# Antibody substitutions against LsrG

The target is the autoinducer 2-degrading protein LsrG from Planctomycetota.

Target sequence: MPQPEFAIAVTFEIKPEFVEQFHARILQQATDSLTKEPGCCQFDVLLDEAVPTTFFLYETYVDAAAFDAHKQTEHFADYDRAVADWVIGKSVRRLKMVSRS

Starting antibody Fv, with heavy (HC) and light (LC) chains each numbered sequentially: VH: DVQLQESGPSLVKPSQTLSLTCSVTGDSISSGFLSWIRKFPGNRLEYMGYVFGERVTFYNPSLKSRISITRDTSKNQYYLDLNSVTTEDTATYYCANTIKGYWGQGTLVTVSA VL: DIVLTQSPATLSVTPGNSVSLSCRASQSVNKNVHWYQQKSHESPRLLIKFATQRASGIPSRFSGSGSGTDFTLSINSVETEDFGMYFCQQSGSGPKTFGGGTKLEIK

The predicted pose of the binder on its target:
């Protein structure tokens, strides 16, 4: 059974007027990645309780190549285009999985 | 089994404030979205705005100076206030969680002298 | 504001036949279009989200297609309970807007 070796931590700052749309669209993206990408192991969507315009994504992939494949999917391109004008800021950290409980 | 129910007056006079309540059962509203949508005579729908959490709101610019959407988590209720109404505000008003797809039954509000 | 133009305004169909309903946006909304059904004296019911995804509990005879500015709701083999109003709604840009609706009625 493959263990994920690679993780992505994403923080989004979203324009207040688009928080509802972003919430709905990112949940669909999580579903699309989990159902359409065999290399996507986990896709968690979290909302900052103190700053409700900040979303945090925790994504795990079998390896970095699987994440590169994720970024090449048509559903990712659709999502990326759909949300681009809603985003104030985005930060992405690429992470190697050292241990998983 | 989440349910939304609108309540408030069915008749409001011009220049007054229209105030509606959306009561939620079956789930806590503390971390949810709630939108207000209205349907005019002739089947035209208008998205009015939403509230999320304590501080995040969006109001349709066509209504921005007149509209307020608030909530009270202790009563599990959302509120719509629409100031300075005219007969053109006559519509059926719905509260909805459009992300989860739950809509109230709607309440008809008539604005008439 | 993005204008959604639905056509036709009224569509008469015999049960068992298939129909397509059109929604055209005044500018691209990518796939951020949703379809609702509303019967007399009922609240709107979500059928299709994000142009192509059936909502939970929606029969497979309903399907959606399109991207950008042109969107279609298809109903394969219309049933008598399908008659009513159909609205498209965009969530892609500016305030959310609805189309003017298509009335589906028995021929």
């Amino acid at each position: 059974m493959p263990q994920p070796e690679f993780a992505i931590a994403v923080t989004f700052e979203i324009k207040p007027e688009f928080v509802e749309q972003f919430h709905a669209r990112i949940l669909q993206q999580a579903t699309d990645s989990l159902t359409k990408e065999p290399g996507c192991c986990q896709f968690d969507v979290l909302l900052d309780e103190a700053v409700p315009t900040t979303f945090f994504l925790y994504e795990t992939y079998v390896d970095a190549a699987a994440f590169d494949a994720h970024k090449q999917t048509e559903h990712f391109a659709d999502y990326d285009r759909a949300v681009a004008d809603w985003v104030i800021g985005k930060s992405v950290r690429r992470l190697k999985m050292v241990s998983r409980s | 089994d989440v349910q939304l129910q609108e309540s408030g007056p069915s008749l409001v006079k011009p220049s007054q404030t229209l105030s509606l309540t959306c009561s939620v059962t079956g789930d806590s509203i503390s971390s949810g979205f709630l939108s207000w949508i209205r349907k005019f005579p002739g089947n035209r729908l208008e998205y009015m705005g939403y509230v999320f959490g304590e501080r995040v709101t969006f109001y349709n610019p066509s209504l921005k100076s007149r509209i307020s959407i608030t909530r009270d988590t202790s009563k599990n209720q959302y509120y719509l206030d629409l100031n300075s109404v005219t007969t053109e505000d006559t519509a059926t008003y719905y509260c909805a969680n459009t992300i989860k797809g739950y809509w109230g039954q709607g309440t008809l509000v008539t604005v008439s002298a | 504001d993005i204008v959604l133009t639905q056509s036709p305004a009224t569509l008469s169909v015999t049960p068992g036949n298939s129909v397509s309903l059109s929604c055209r946006a005044s500018q691209s909304v990518n796939k951020n279009v949703h379809w609702y059904q509303q019967k007399s004296h009922e609240s709107p019911r979500l059928l299709i989200k994000f142009a192509t995804q059936r909502a939970s509990g929606i029969p497979s005879r309903f399907s959606g297609s399109g991207s950008g500015t042109d969107f279609t709701l298809s109903i394969n083999s219309v049933e008598t309970e399908d008659f009513g109003m159909y609205f498209c709604q965009q969530s892609g840009s500016g305030p959310k807007t609805f189309g003017g609706g298509t009335k589906l009625e028995i021929k």

All structures and binding changes here are computational predictions, not observations.

## The LC CDR3 loop

Would LC K96S be a step backward? K96 forms a salt bridge with target E20 and packs against target Q21.

Result: Yes, predicted binding worsens sharply, and no reliable pose emerges. Serine is short and neutral, so losing the charge pair is the likely cause.

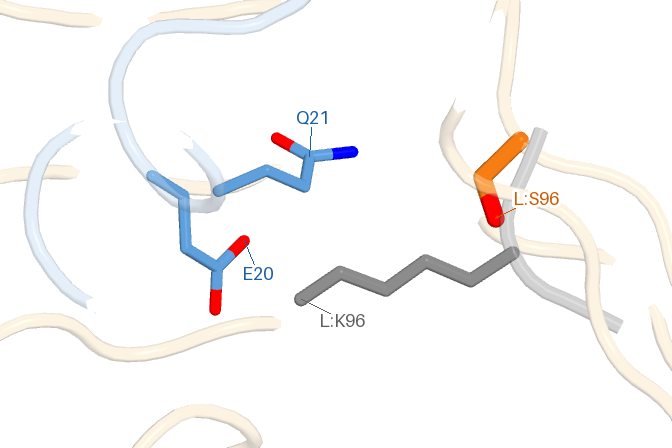
LC K96S beside target E20 and Q21, with the old side chain gray, the new one orange and target residues blue. Dashes in these pictures mark polar contacts in a single prediction; the discussion ignores those that don't recur across predictions.

Does LC G92W/K96Q reduce predicted affinity? G92 hydrogen-bonds through its backbone to target W86, while K96 pairs with target E20.

Result: Yes, it falls steeply, with no dependable pose. Position 96 again loses its charge, though the bulky tryptophan may also contribute.

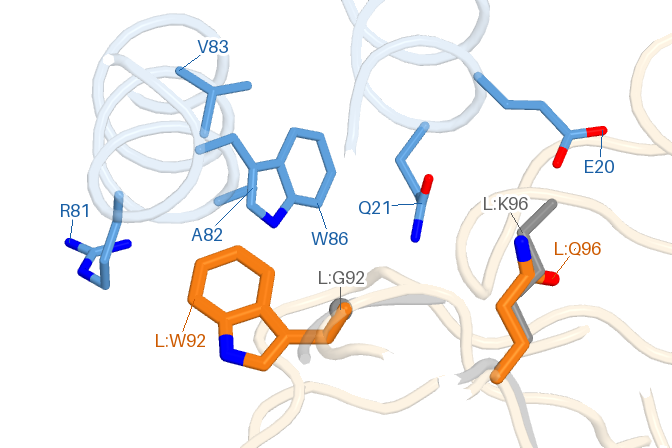
LC G92W/K96Q, overlaid on the earlier design's pose, with target E20, Q21 and W86.

What would you expect from LC S91L? S91 only grazes target Q21 and W86.

Result: Expect stronger binding, and this design becomes the incumbent, the best so far. L91 packs against target Q21, taking over from LC K96, and makes a backbone hydrogen bond to it. Leucine probably fills space that serine leaves open.

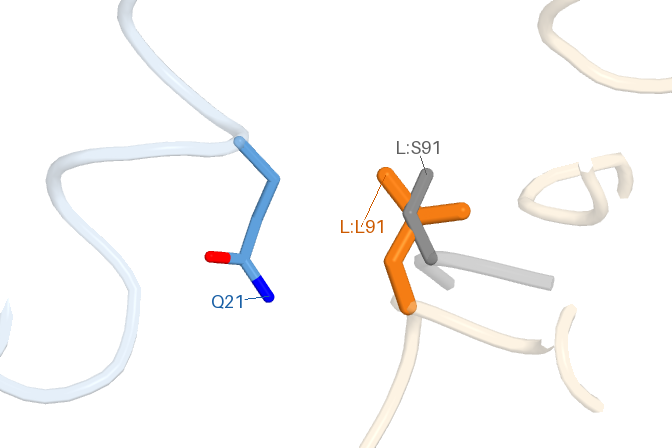
LC S91L beside target Q21.

## Around target E20 and the neighbouring LC loops

Would HC I99L set the binder back? I99, in CDR3, rests against target E20, H23 and A24.

Result: No, the prediction is more like standing still, so the incumbent stays. Leucine keeps H23 and A24 but loses E20, a small change consistent with its similar size and chemistry.

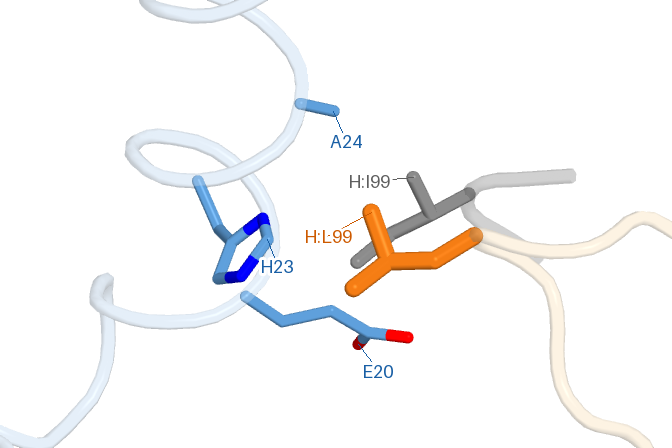
HC I99L with target E20, H23 and A24.

Does HC Y50K lower computed affinity? This CDR2 tyrosine packs on target E20 and hydrogen-bonds to the backbone of target P16.

Result: Yes, drastically, and the complex cannot be placed with confidence. A positive charge near E20 apparently cannot replace the ring and its hydroxyl.

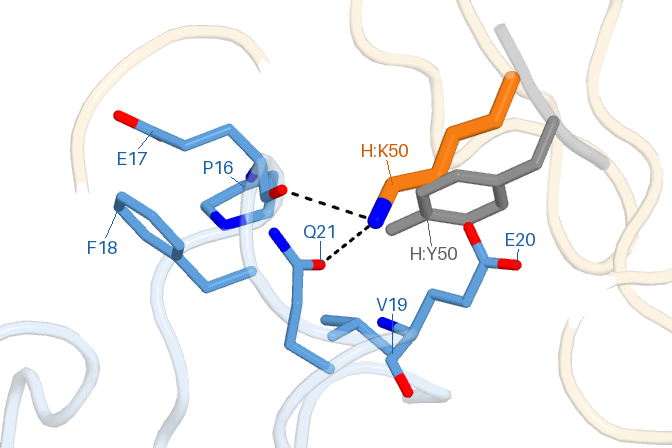
HC Y50K beside target P16 through Q21.

What should LC S93D do? S93 just brushes target F18.

Result: Expect weaker binding, so the substitution is dropped. The contact stays marginal and does not explain the loss, though target E17 and E20 may make the area unwelcoming to another acid.

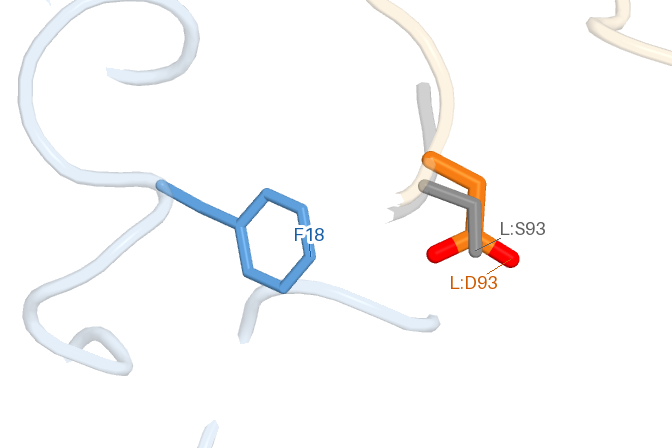
LC S93D near target F18.

Would HC S35K/LC N30M be a step backward? In the CDR1 loops, S35 hydrogen-bonds to target E20, and N30 to the backbone of target R81.

Result: Yes, modelled binding is far worse, with no trustworthy pose. Lysine may crowd E20, and methionine lacks asparagine's hydrogen-bonding amide, but their effects cannot be separated.

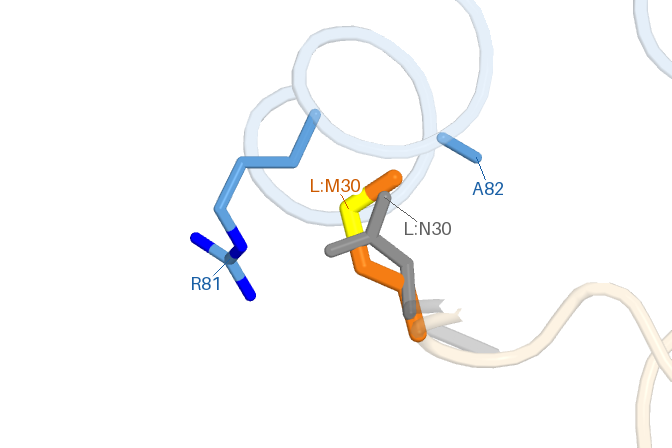
LC N30M with target R81 and A82.

## Contacts along the target helices

Does HC V56L/LC N32E reduce affinity? V56, in CDR2, touches target P52. N32, in CDR1, packs on target A82 and W86 and hydrogen-bonds to the A82 backbone.

Result: No, predicted affinity increases, and both substitutions enter the incumbent. L56 now reaches target V19 too. E32 keeps the packing and trades the hydrogen bond for a salt bridge with target R25. LC N30, F50 and K96 gain packing, while LC L91 loses its hydrogen bond. Either greater hydrophobic reach or the new charge pair could explain the gain.

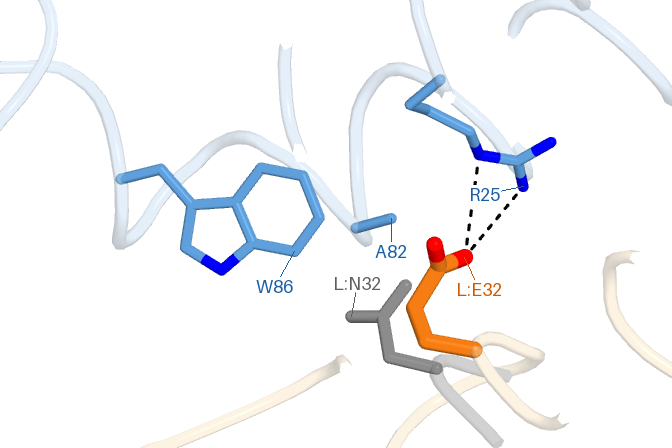
LC N32E with target R25, A82 and W86.

What would you expect from HC F33Y/LC L91F? F33, in CDR1, covers target V19, E20 and H23, and L91 leans on target Q21.

Result: Expect weaker binding; neither is kept. Y33 adds a hydrogen bond to H23, and F91 makes a backbone one to Q21, but LC positions 91 and 96 both stop packing on Q21. That loss may outweigh the new bonds.

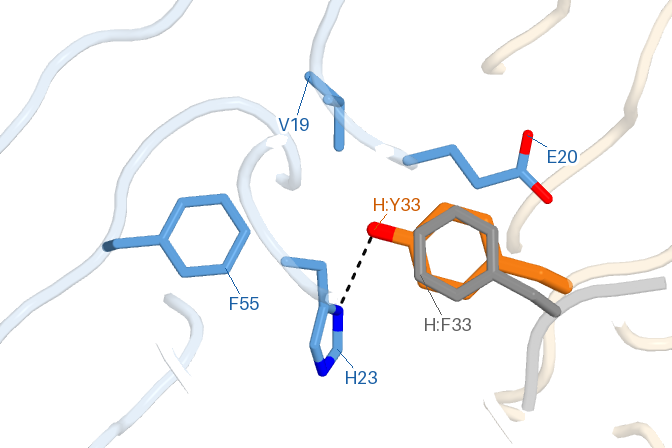
HC F33Y with target V19, E20, H23 and F55.

Would HC I99L be a step backward on the present incumbent? Here I99 touches target E20 and H23.

Result: No, it is a predicted step forward and is carried on. L99 adds target A24, although HC S35 and T98 lose hydrogen bonds to target E20, and HC Y50 loses its bond to target P16. Better packing may compensate, but the contacts do not fully explain the gain. The same substitution was neutral earlier, so its value seems to depend on its surroundings.

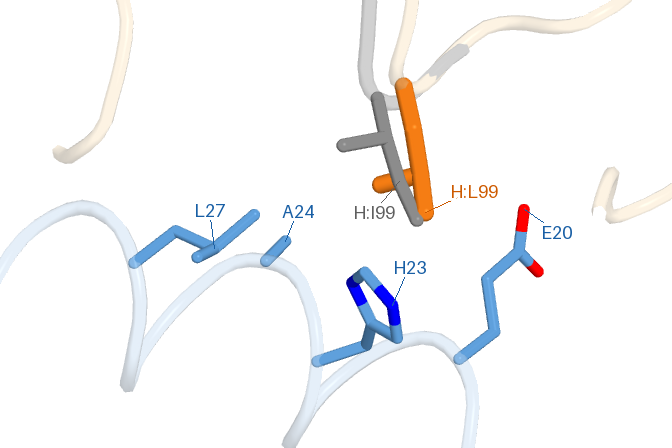
HC I99L with target E20, H23, A24 and L27.

## The LC CDR3 tip and its neighbours

Does LC N30S/G92K weaken predicted binding? N30 lies against target R81, and the G92 backbone bonds to target W86.

Result: Yes, and the incumbent stands. K92 keeps that bond, adding another to the target A82 backbone and a salt bridge with target D85. Some contacts return elsewhere, but S30 scarcely reaches R81 and LC E32 loses its packing on W86. These losses may cost more than the polar contacts supply.

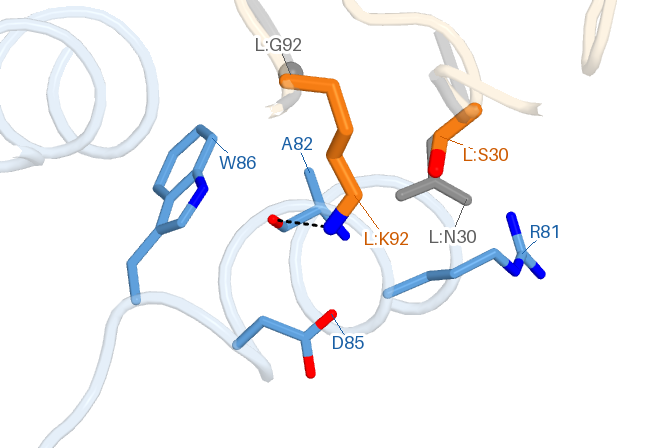
LC N30S/G92K with target R81, A82, D85 and W86.

What would LC S93G do? S93 still makes only glancing contact with target F18.

Result: Expect roughly unchanged binding, so serine stays. Glycine also skims F18, suggesting that the serine side chain contributes little.

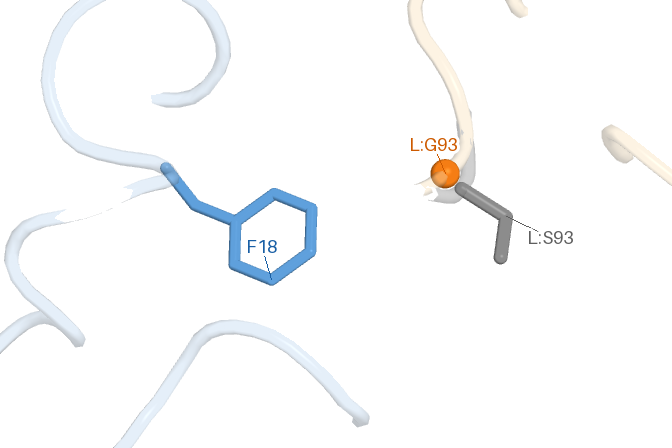
LC S93G near target F18.

Would HC Y50V/LC G94L set the design back? Y50 packs on target E20, while G94 lightly touches target F18 and Q21.

Result: Yes, computed binding worsens greatly. L94 packs on target E17 and F18, but V50 hardly reaches E20, and LC G92 loses its bond to target W86. Removing the tyrosine is a plausible cause, given HC Y50K, though leucine may also distort the LC loop.

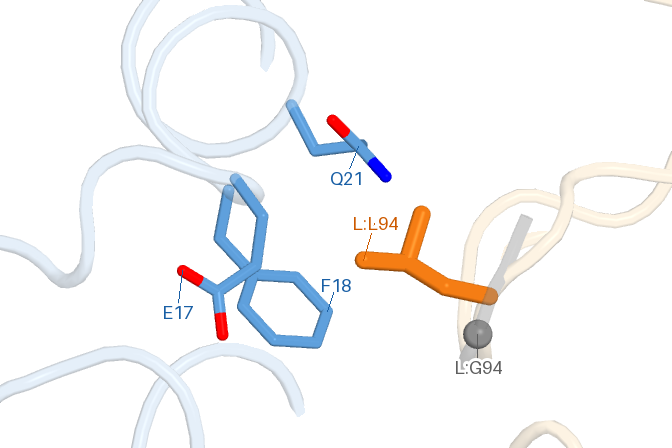
LC G94L with target E17, F18 and Q21.

## The CDR2 loops

Does HC F58Y reduce affinity? F58 packs against target E17.

Result: No, predicted affinity seems steady, and the incumbent is retained. Tyrosine keeps the contact, and HC T98 regains its hydrogen bond to target E20. The added hydroxyl finds no evident partner.

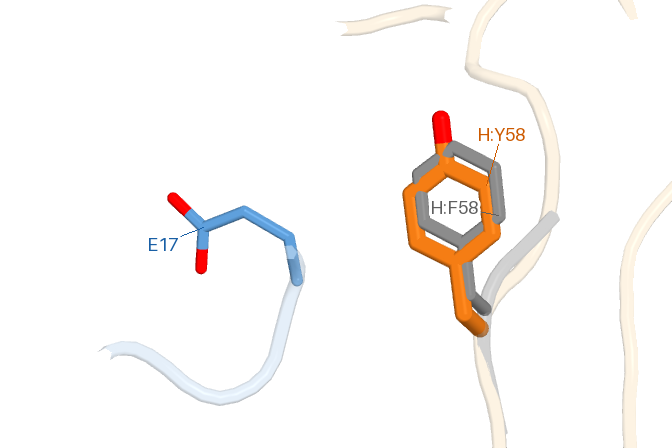
HC F58Y beside target E17.

What would you expect from LC F50W? F50 lies across target A24, R25 and Q28.

Result: Expect weaker binding, so phenylalanine stays. Tryptophan touches the same residues, and LC E32 gains packing on R25. The contacts do not explain the decline; the larger ring may simply fit this helix less well.

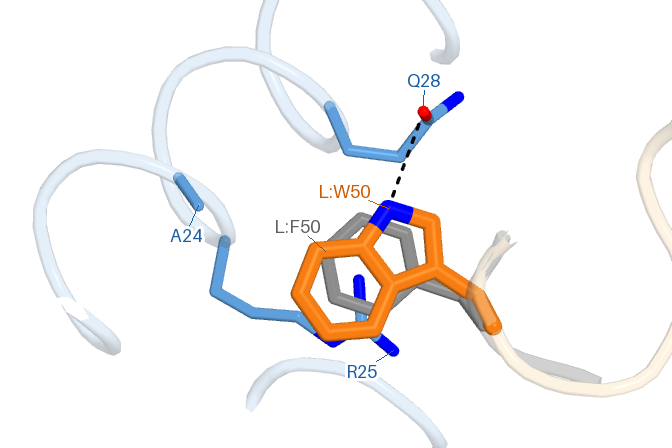
LC F50W with target A24, R25 and Q28.

Would LC A55V be a step backward? A55 has no consistent contact with the target.

Result: No, the prediction hardly moves, and alanine is kept. Valine also makes no lasting contact, which probably explains the neutrality, although HC T98 again bonds to target E20.

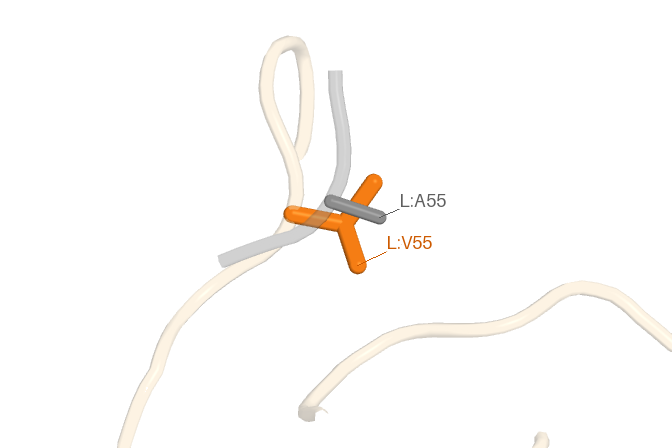
LC A55V, with no target residue close enough to be drawn.

Does HC L56W lower affinity? L56 sits against target V19 and P52.

Result: No, modelled affinity holds about level, and leucine stays. Tryptophan keeps P52 but exchanges V19 for target P16 and T53. HC T98 bonds to target E20 while HC L99 stops packing on it, so gains and losses may cancel.

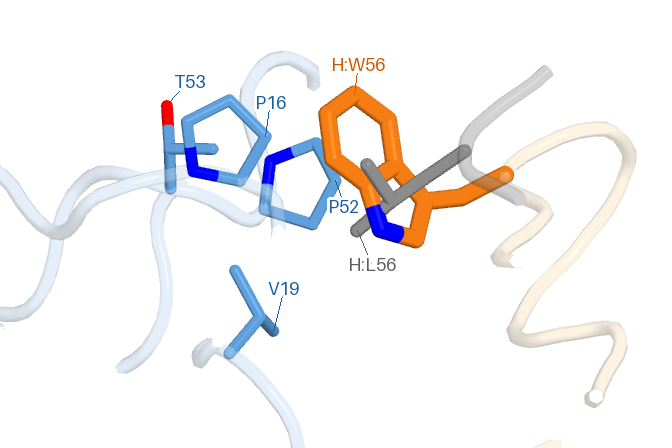
HC L56W with target P16, V19, P52 and T53.

## What LsrG wants from a binder

The best design carries HC V56L/I99L and LC N32E/S91L. It is predicted to bind far better than the start, with moderate confidence in the modelled interface.

Final sequence: VH: DVQLQESGPSLVKPSQTLSLTCSVTGDSISSGFLSWIRKFPGNRLEYMGYVFGERLTFYNPSLKSRISITRDTSKNQYYLDLNSVTTEDTATYYCANTLKGYWGQGTLVTVSA VL: DIVLTQSPATLSVTPGNSVSLSCRASQSVNKEVHWYQQKSHESPRLLIKFATQRASGIPSRFSGSGSGTDFTLSINSVETEDFGMYFCQQLGSGPKTFGGGTKLEIK

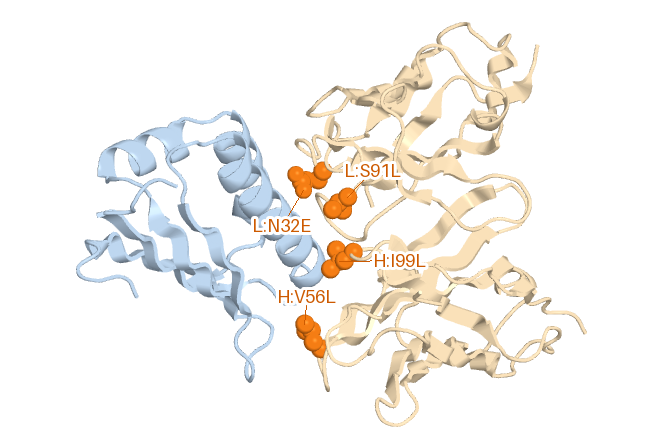
The final complex, with the target pale blue, the binder pale orange and side chains that differ from the start as orange spheres.

The predictions favor a binder built around target E20, with lysine at LC 96 for the salt bridge, a hydrogen bond from framework HC Y47 and packing from HC Y50. Around this core they favor hydrophobic side chains: HC F33 and L99 along the helix bearing E20, HC F52 and L56 at target P52, an aromatic at HC 58 against target E17, and leucine at LC 91.

The favored LC also matches the target's charges, setting K31 against target D78 and E32 against target R25, although E32 was only tested alongside HC L56. It keeps LC F50 across target A24, R25 and Q28, LC N30 on target R81, and the LC G92 backbone bond to target W86.

The predictions argue against removing LC K96 or HC Y50, enlarging LC F50 to tryptophan, or placing aspartate at LC 93. Extra hydrogen bonds and salt bridges bring no predicted gain in the variants that also give up packing on target Q21, R81 or W86.